# Designing a nanobody against a cyclophilin-like protein

The target is a cyclophilin TM1367-like domain-containing protein from the TACK group.

Target sequence: MGVDVAVPTSYRVRFELEGLGEAMGELVRIYAPRTVEALVRAMPIRGRAYPAEGYVYMQVPVSMGVEKPRREVEAGSIAYWPQARALCVYFKPFKPRQEVSLLGRVTENLEVFEGVKVGTPMLVKRVS

Starting nanobody, numbered sequentially along the chain: EVQLVESGGGLVQAGGSLRLSCVASGITIENHLMAWYRQPPGNERDWVATILEGGTNYADSVKGRFTVSRDNAKNTLYLQMNSLEPEDTATYYCWDFGGQIWGQGTLVTVSS

This is the structural model for those sequences.
């Protein structure tokens, strides 16, 4: 890939959770180059977040195959699950039963995701 | 405790149709990301279809032939399978992404 100096190695993003607050994250291009770029290109992404055991997920308008697949993620991981076209934020360590593309990590206020209820409006946008 | 129980599998000739059901208890499926997977004999489980409020998604091999849906009043997920091919032979599983829970499976055999 021909990359000039203007293409960043990572993107800072903000998660805005209606009624709960905000979190900051970092999407790292080298983890999943095509997926990260497609997500950033689609931002701002508005959707509905759903709670699960140890993570939160939201469908996104991005259709990609898995990149550099992982079957284990740490607390704070941001990942993409291709089969559901879903962005996932893990607030506990987790071993997904399907392969996911690791995208980056939450850098501030990870705990806000623990308060997510079914259908919580969430906005994900690039801040730098 | 969450339970998912699949049914509706059986023997069908190529070109035929079959509808699978997955009855859920312990969750409200309307609020969950649900999926169908299948495991062909001697192989790993493969993703088939996913349904959530924002829409549905299908594996390329089943697009146009399979339709995932749900009946919220019955807390039941469906997979309508049309134009079945011998390569669709597999045990079909319902999956709750949020709970990371599989059902017990229902066998579909497609004969030529």
């Amino acid at each position: 890939m021909g990359v000039d100096v203007a293409v960043p190695t990572s993107y800072r993003v903000r998660f805005e959770l209606e009624g709960l607050g905000e979190a900051m994250g970092e999407l790292v291009r080298i983890y999943a180059p095509r997926t990260v770029e497609a997500l950033v290109r689609a931002m701002p992404i508005r959707g509905r977040a759903y709670p699960a055991e140890g993570y939160v997920y939201m469908q996104v308008p991005v259709s990609m195959g898995v990149e550099k697949p992982r079957r284990e993620v740490e607390a704070g991981s941001i990942a993409y699950w291709p089969q559901a076209r879903a962005l996932c934020v893990y607030f506990k360590p987790f071993k997904p039963r399907q392969e996911v593309s690791l995208l980056g990590r939450v850098t501030e206020n990870l705990e806000v995701f623990e308060g997510v209820k079914v259908g919580t409006p969430m906005l994900v946008k690039r801040v730098s | 405790e969450v339970q998912l129980v699949e049914s509706g599998g059986g023997l069908v000739q190529a070109g035929g149709s079959l509808r699978l059901s997955c009855v859920a208890s312990g969750i409200t499926i309307e609020n969950h990301l649900m999926a169908w997977y299948r495991q062909p004999p001697g192989n790993e489980r493969d993703w088939v279809a996913t349904i959530l409020e924002g829409g549905t998604n299908y594996a390329d091999s089943v697009k146009g032939r399979f339709t995932v849906s749900r009946d919220n009043a019955k807390n039941t997920l469906y997979l309508q399978m049309n134009s079945l091919e011998p390569e669709d032979t597999a045990t079909y599983y319902c999956w709750d992404f949020g709970g990371q829970i599989w059902g017990q499976g229902t066998l579909v055999t497609v004969s030529s």

None of these binders has been made or tested, and all structures and binding effects are predictions.

## The three CDR loops

Problem: The starting nanobody is the baseline, and it has no reliable pose from which to read contacts. What happens on changing its leucine 33 to serine (CDR1), leucine 52 to asparagine and glycine 54 to alanine (CDR2), and phenylalanine 97 to tyrosine (CDR3)?

Solution: The modelled interaction gets weaker. The pose remains uncertain, so no single substitution can be blamed.

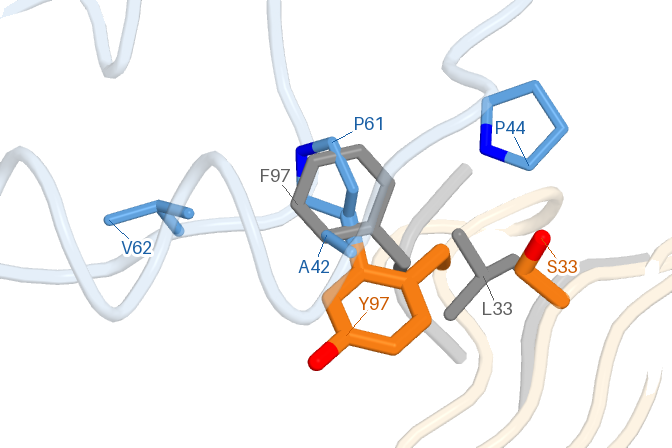
Phenylalanine 97 to tyrosine and leucine 33 to serine near target Ala42, Pro44, Pro61 and Val62, with the old binder laid onto the new pose, old side chains gray, new ones orange and target residues blue. Throughout, dashed lines are the polar contacts of just the one model drawn; the discussion ignores those that don't recur across predictions.

Problem: Binder Leu52 has no established partner. What does leucine 52 to phenylalanine do alone?

Solution: It is predicted to be neutral and is not kept. The new ring lies against target Gln59, but that contact is apparently not enough.

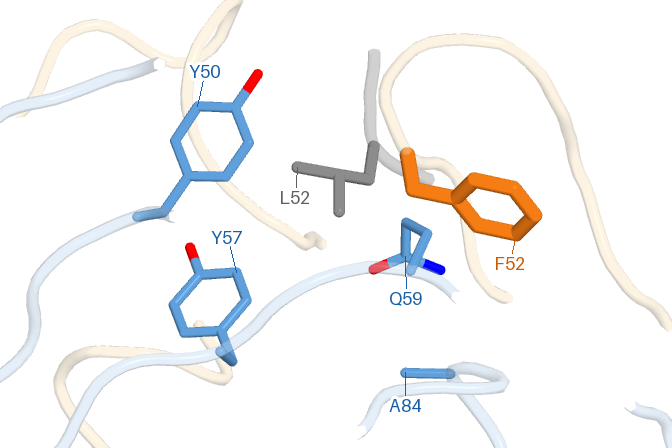
Leucine 52 to phenylalanine, with target Tyr50, Tyr57, Gln59 and Ala84.

Problem: How does the binder fare with leucine 33 to lysine, leucine 52 to isoleucine and CDR2's glycine 55 to leucine, all at positions without known contacts?

Solution: This design is expected to reduce affinity. It finds no settled placement that could explain why.

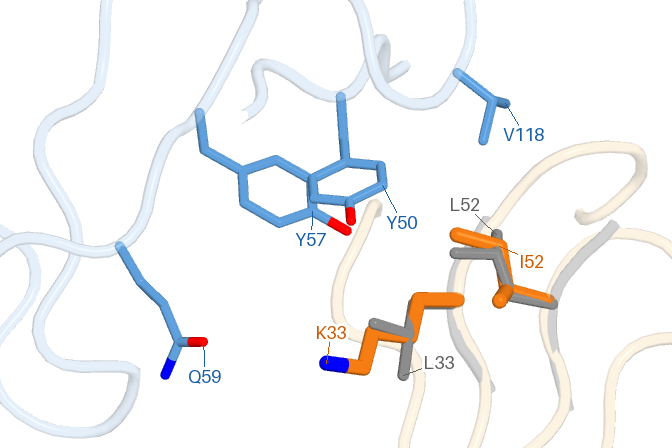
Leucine 33 to lysine and leucine 52 to isoleucine near target Tyr50, Tyr57, Gln59 and Val118, with the old binder laid onto the new pose.

Problem: Glycine 55 to lysine and phenylalanine 97 to arginine put positive charges into two unplaced binder loops. What is their effect?

Solution: The pair is predicted to destabilize the complex. Neither new side chain has an identifiable partner.

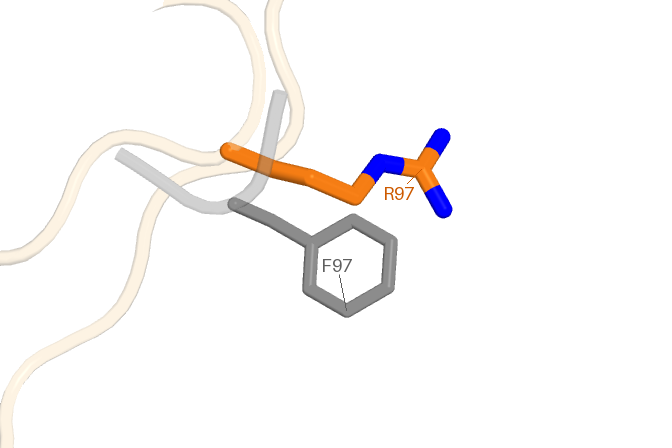
Phenylalanine 97 to arginine, with the old binder laid onto the new pose and no target residue close enough to draw.

## CDR2 and the loops beside it

Problem: Binder Thr50 and Glu53, both in CDR2, have no defined contacts. What follows from threonine 50 to histidine with glutamate 53 to aspartate?

Solution: The combination is predicted to be deleterious. One side chain grows and the other shortens, but the uncertain pose hides which matters.

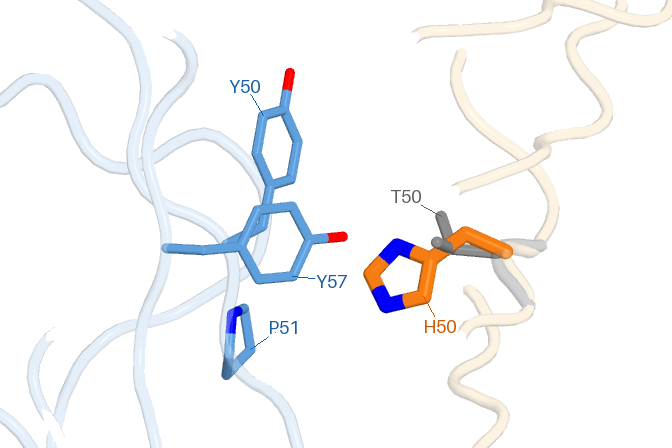
Threonine 50 to histidine near target Tyr50, Pro51 and Tyr57, with the old binder laid onto the new pose.

Problem: What if the binder becomes more polar at two unplaced positions, through leucine 33 to serine and CDR3's glycine 98 to aspartate?

Solution: Again the modelled interaction gets weaker, with no dependable contacts to interpret. Both designs containing Ser33 fall short, though neither tests it alone.

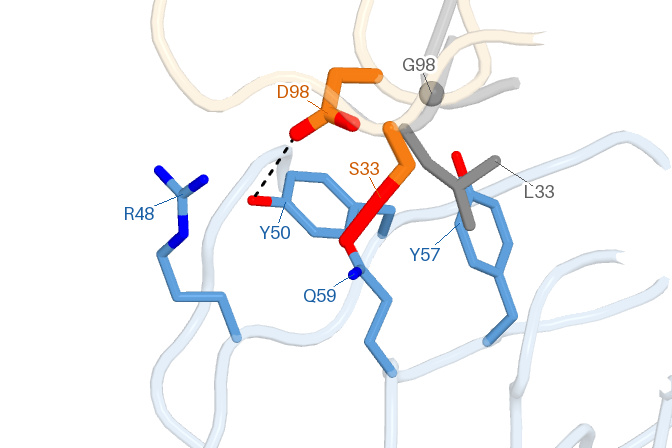
Leucine 33 to serine and glycine 98 to aspartate near target Arg48, Tyr50, Tyr57 and Gln59, with the old binder laid onto the new pose.

Problem: Binder Leu52 and Gly55 still lack assigned partners. How do leucine 52 to arginine and glycine 55 to leucine compare with the baseline?

Solution: They are expected to reduce affinity, and the pose is unresolved. Every design replacing Gly55 has lost ground. The loop may need glycine's backbone freedom, although other substitutions were always present.

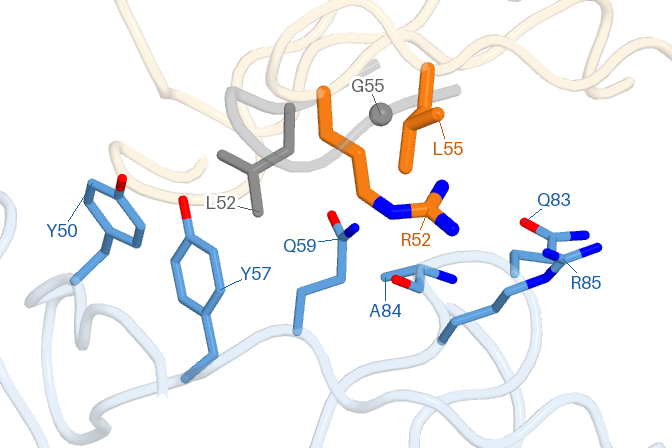
Leucine 52 to arginine and glycine 55 to leucine, with target Tyr50, Tyr57, Gln59, Gln83, Ala84 and Arg85.

Problem: Leucine 52 to phenylalanine, glutamate 53 to isoleucine and glycine 54 to isoleucine make an unplaced stretch of the binder's CDR2 hydrophobic. What results?

Solution: The design is predicted to destabilize the complex and has no trustworthy pose. Since Phe52 alone is neutral, the cost probably comes from one or both isoleucines.

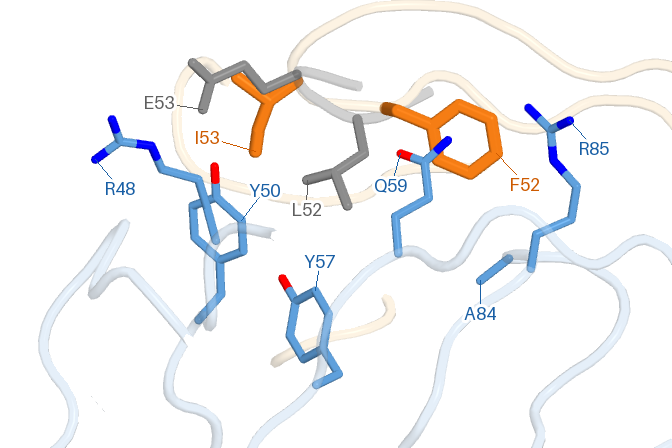
Leucine 52 to phenylalanine and glutamate 53 to isoleucine, with target Arg48, Tyr50, Tyr57, Gln59, Ala84 and Arg85.

## CDR1, CDR3 and position 52

Problem: Binder His32, in CDR1, has no known contact. Does histidine 32 to arginine matter?

Solution: It is predicted to be neutral, and the placement is still uncertain. The baseline stays.

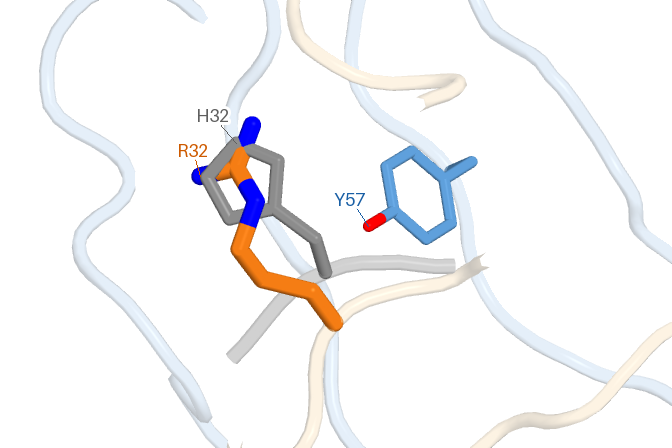
Histidine 32 to arginine, with target Tyr57.

Problem: What comes of the binder's glutamate 53 to serine with CDR3's glutamine 100 to tyrosine, neither old residue having a defined partner?

Solution: The pair is predicted to be deleterious, for reasons the unsettled pose cannot show. All three designs replacing binder Glu53 have fared worse, though each carries other substitutions.

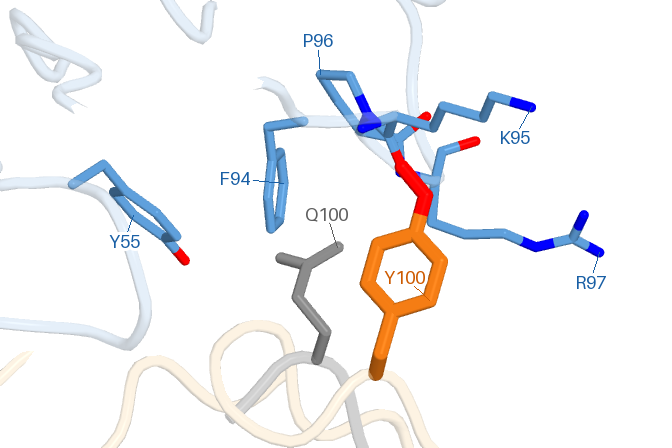
Glutamine 100 to tyrosine, with target Tyr55, Phe94, Lys95, Pro96 and Arg97.

Problem: The baseline is still the unplaced starting nanobody. What happens with asparagine 31 to tryptophan (CDR1), leucine 33 to alanine, leucine 52 to phenylalanine and phenylalanine 97 to asparagine?

Solution: The modelled interaction gets much stronger, and this design becomes the baseline. Binder Trp31 rests on target Val118. Binder Ala33 fits against target Tyr57 and Trp81, with a backbone hydrogen bond to Tyr57. Binder Phe52 lies against target Tyr50, Tyr57 and Gln59, with a backbone hydrogen bond to Gln59. Binder Asn97 hydrogen-bonds to target Tyr55 and touches Trp81.

Smaller side chains at 33 and 97 plausibly let the loops approach this aromatic surface, while Phe52 supplies a matching ring. Phe52 was insufficient alone, and the credit belongs to the combination.

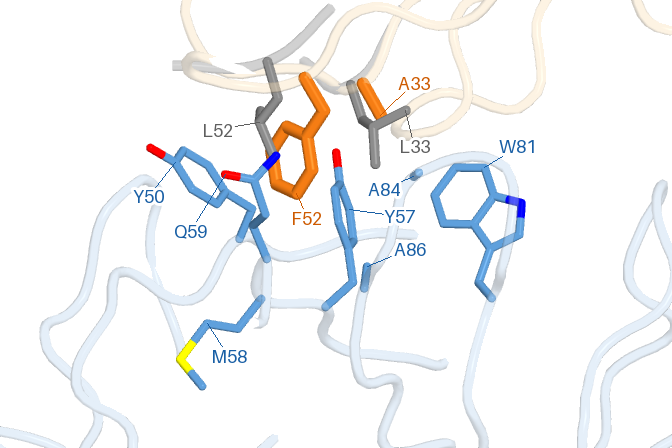
Leucine 52 to phenylalanine and leucine 33 to alanine, with target Tyr50, Tyr57, Met58, Gln59, Trp81, Ala84 and Ala86.

Problem: Binder Gly99, in CDR3, makes no lasting contact with the target. What does glycine 99 to arginine do?

Solution: It is expected to enhance affinity and joins the baseline. Arg99 only grazes target Glu53. Attraction between their opposite charges is a reasonable inference, although no salt bridge is seen.

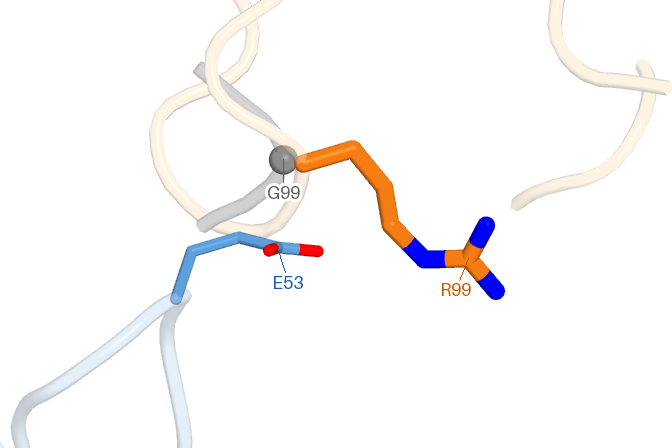
Glycine 99 to arginine, with target Glu53.

## Loops along the target's aromatic face and Arg85

Problem: Binder His32 brushes target Tyr57, binder Gly54 has no steady partner, and binder Thr56 in CDR2 makes a backbone hydrogen bond to target Arg85. What is the effect of histidine 32 to arginine, glycine 54 to arginine and threonine 56 to aspartate?

Solution: Together they are predicted to stabilize the complex, and all enter the baseline. Arg32 lightly touches target Tyr57 and Val118, Arg54 finds no steady partner, and Asp56 keeps the backbone bond. Elsewhere, binder Phe52 gains contact with target Met58, binder Gly98 forms a backbone-to-backbone hydrogen bond with target Glu53, and binder Trp31 leaves target Val118. The gain may reflect a small reseating of the loops, or aspartate's charge near Arg85.

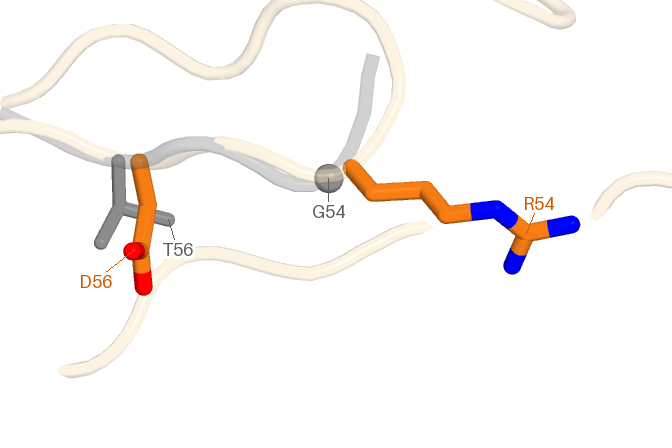
Threonine 56 to aspartate and glycine 54 to arginine, with no target residue close enough to draw.

Problem: Binder Trp31 now rests on target Tyr50, Arg54 is unengaged, Asp56 bonds to target Arg85, and Asn97 meets target Tyr55 and Trp81. What if they revert, through tryptophan 31 to asparagine, arginine 54 to glycine, aspartate 56 to threonine and asparagine 97 to phenylalanine?

Solution: The design is predicted to be strongly deleterious and is dropped. Asn31 still touches target Tyr50, Gly54 remains unengaged, and Thr56 only skims Arg85. Phe97 contacts target Tyr55, Tyr57, Trp81 and Cys88, with a backbone hydrogen bond to Tyr55. New hydrogen bonds also link binder Arg32 and Thr50 to the backbone of target Pro51 and Gln83 respectively, and binder Gln100 to target Tyr55.

However, binder Ala33 loses target Trp81, and binder Phe52 loses target Tyr50 and Tyr57. The bulky Phe97 may displace these central contacts, though it is not tested alone. New contacts need not make up for a disturbed core.

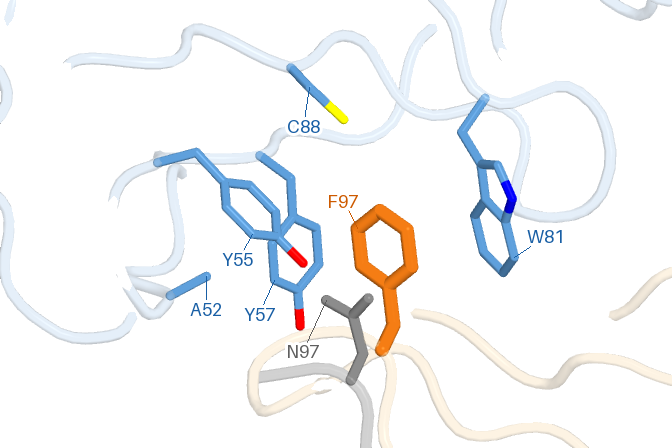
Asparagine 97 to phenylalanine, with target Ala52, Tyr55, Tyr57, Trp81 and Cys88.

Problem: Binder Arg32 grazes target Tyr57 and Val118, and binder Gly98 pairs its backbone with that of target Glu53. How do arginine 32 to isoleucine and glycine 98 to threonine fare?

Solution: They are predicted to be beneficial, giving a new baseline. Ile32 lightly touches target Tyr50 and Tyr57, and Thr98 preserves the backbone bond. The contacts change too little to explain the gain. Isoleucine may suit the nearby rings, or threonine may stiffen CDR3.

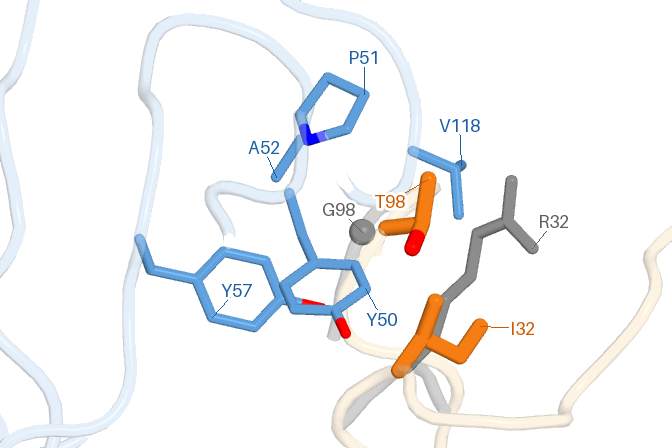
Glycine 98 to threonine and arginine 32 to isoleucine, with target Tyr50, Pro51, Ala52, Tyr57 and Val118.

Problem: Binder Asp56 makes a backbone hydrogen bond to target Arg85. What does aspartate 56 to isoleucine change?

Solution: The modelled interaction stays about the same, and Asp56 is retained. Ile56 only brushes Arg85, and binder Asn57 loses its hydrogen bond to the backbone of target Pro82. Negative charge at 56 therefore seems dispensable, which argues against it driving the earlier gain.

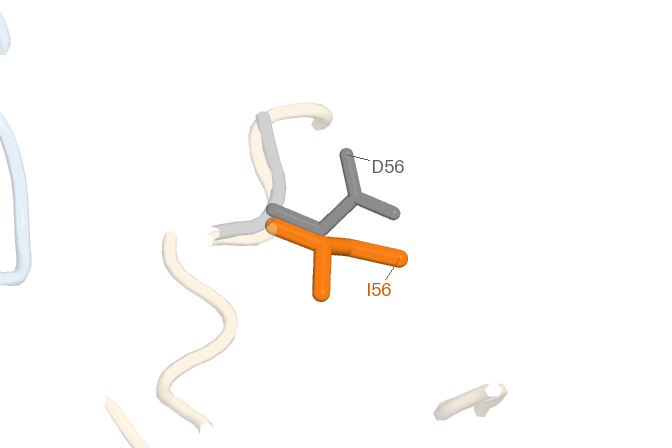
Aspartate 56 to isoleucine, with no target residue close enough to draw.

Problem: Binder Asn57, in CDR2, hydrogen-bonds to the backbone of target Pro82 and Gln83, and both bonds to and lies against Arg85. Binder Thr98 pairs with the backbone of target Glu53. What follows from asparagine 57 to glutamine with threonine 98 to phenylalanine?

Solution: The pair is expected to reduce affinity sharply, and the binder no longer has a reliable pose. Glutamine's extra length could misalign the hydrogen bonds, or phenylalanine could crowd CDR3. The two effects cannot be separated.

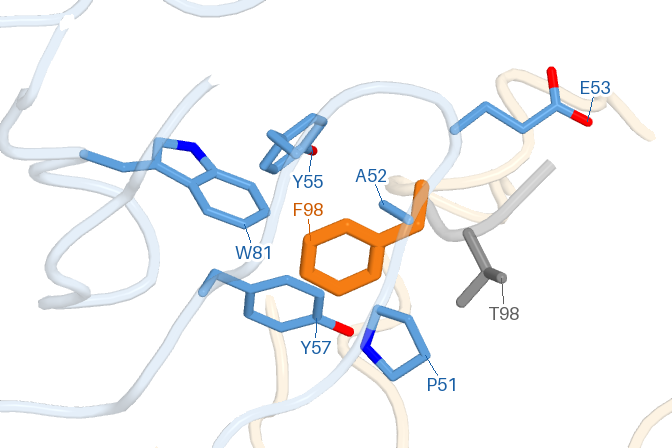
Threonine 98 to phenylalanine near target Pro51, Ala52, Glu53, Tyr55, Tyr57 and Trp81, with the variant laid onto the earlier design's pose.

## The whole interface

The best design is the baseline that gained Ile32 and Thr98. It also carries Trp31, Ala33, Phe52, Arg54, Asp56, Asn97 and Arg99. Its modelled interaction is far stronger than the starting nanobody's, and its interface is predicted with confidence.

Final sequence: EVQLVESGGGLVQAGGSLRLSCVASGITIEWIAMAWYRQPPGNERDWVATIFERGDNYADSVKGRFTVSRDNAKNTLYLQMNSLEPEDTATYYCWDNTRQIWGQGTLVTVSS

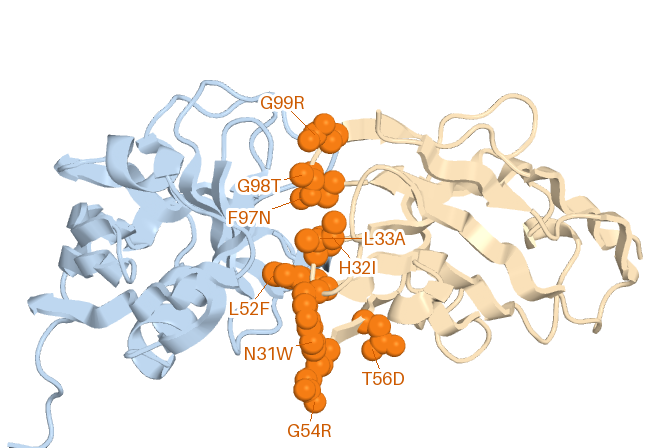
The final complex, with the target pale blue, the binder pale orange and side chains that differ from the start as orange spheres.

The predictions favor a close fit to the target's aromatic face of Tyr50, Tyr55, Tyr57 and Trp81. The binder meets it with a small alanine at 33, a compact hydrogen-bonding asparagine at 97, and a phenylalanine at 52 that also reaches target Met58, Gln59, Ala84 and Ala86. Binder Trp31 and Glu53 cover target Tyr50, with Glu53 also hydrogen-bonding to it. These features are supported as a set.

Around that core, the predictions favor a short amide at binder position 57 for target Pro82, Gln83 and Arg85. Near target Glu53 they favor a modest side chain at 98, whose backbone makes the bond, and arginine at 99. Unchanged binder residues complete the interface: Trp47 and Thr50 lie against target Gln83, while Tyr37, Trp95 and Trp102 contact target Arg97. Position 56 accepts either aspartate or isoleucine.

The predictions argue for avoiding bulky rings at binder positions 97 and 98, lengthening Asn57, and replacing the binder's Glu53 or Gly55, though each warning rests on designs with several substitutions.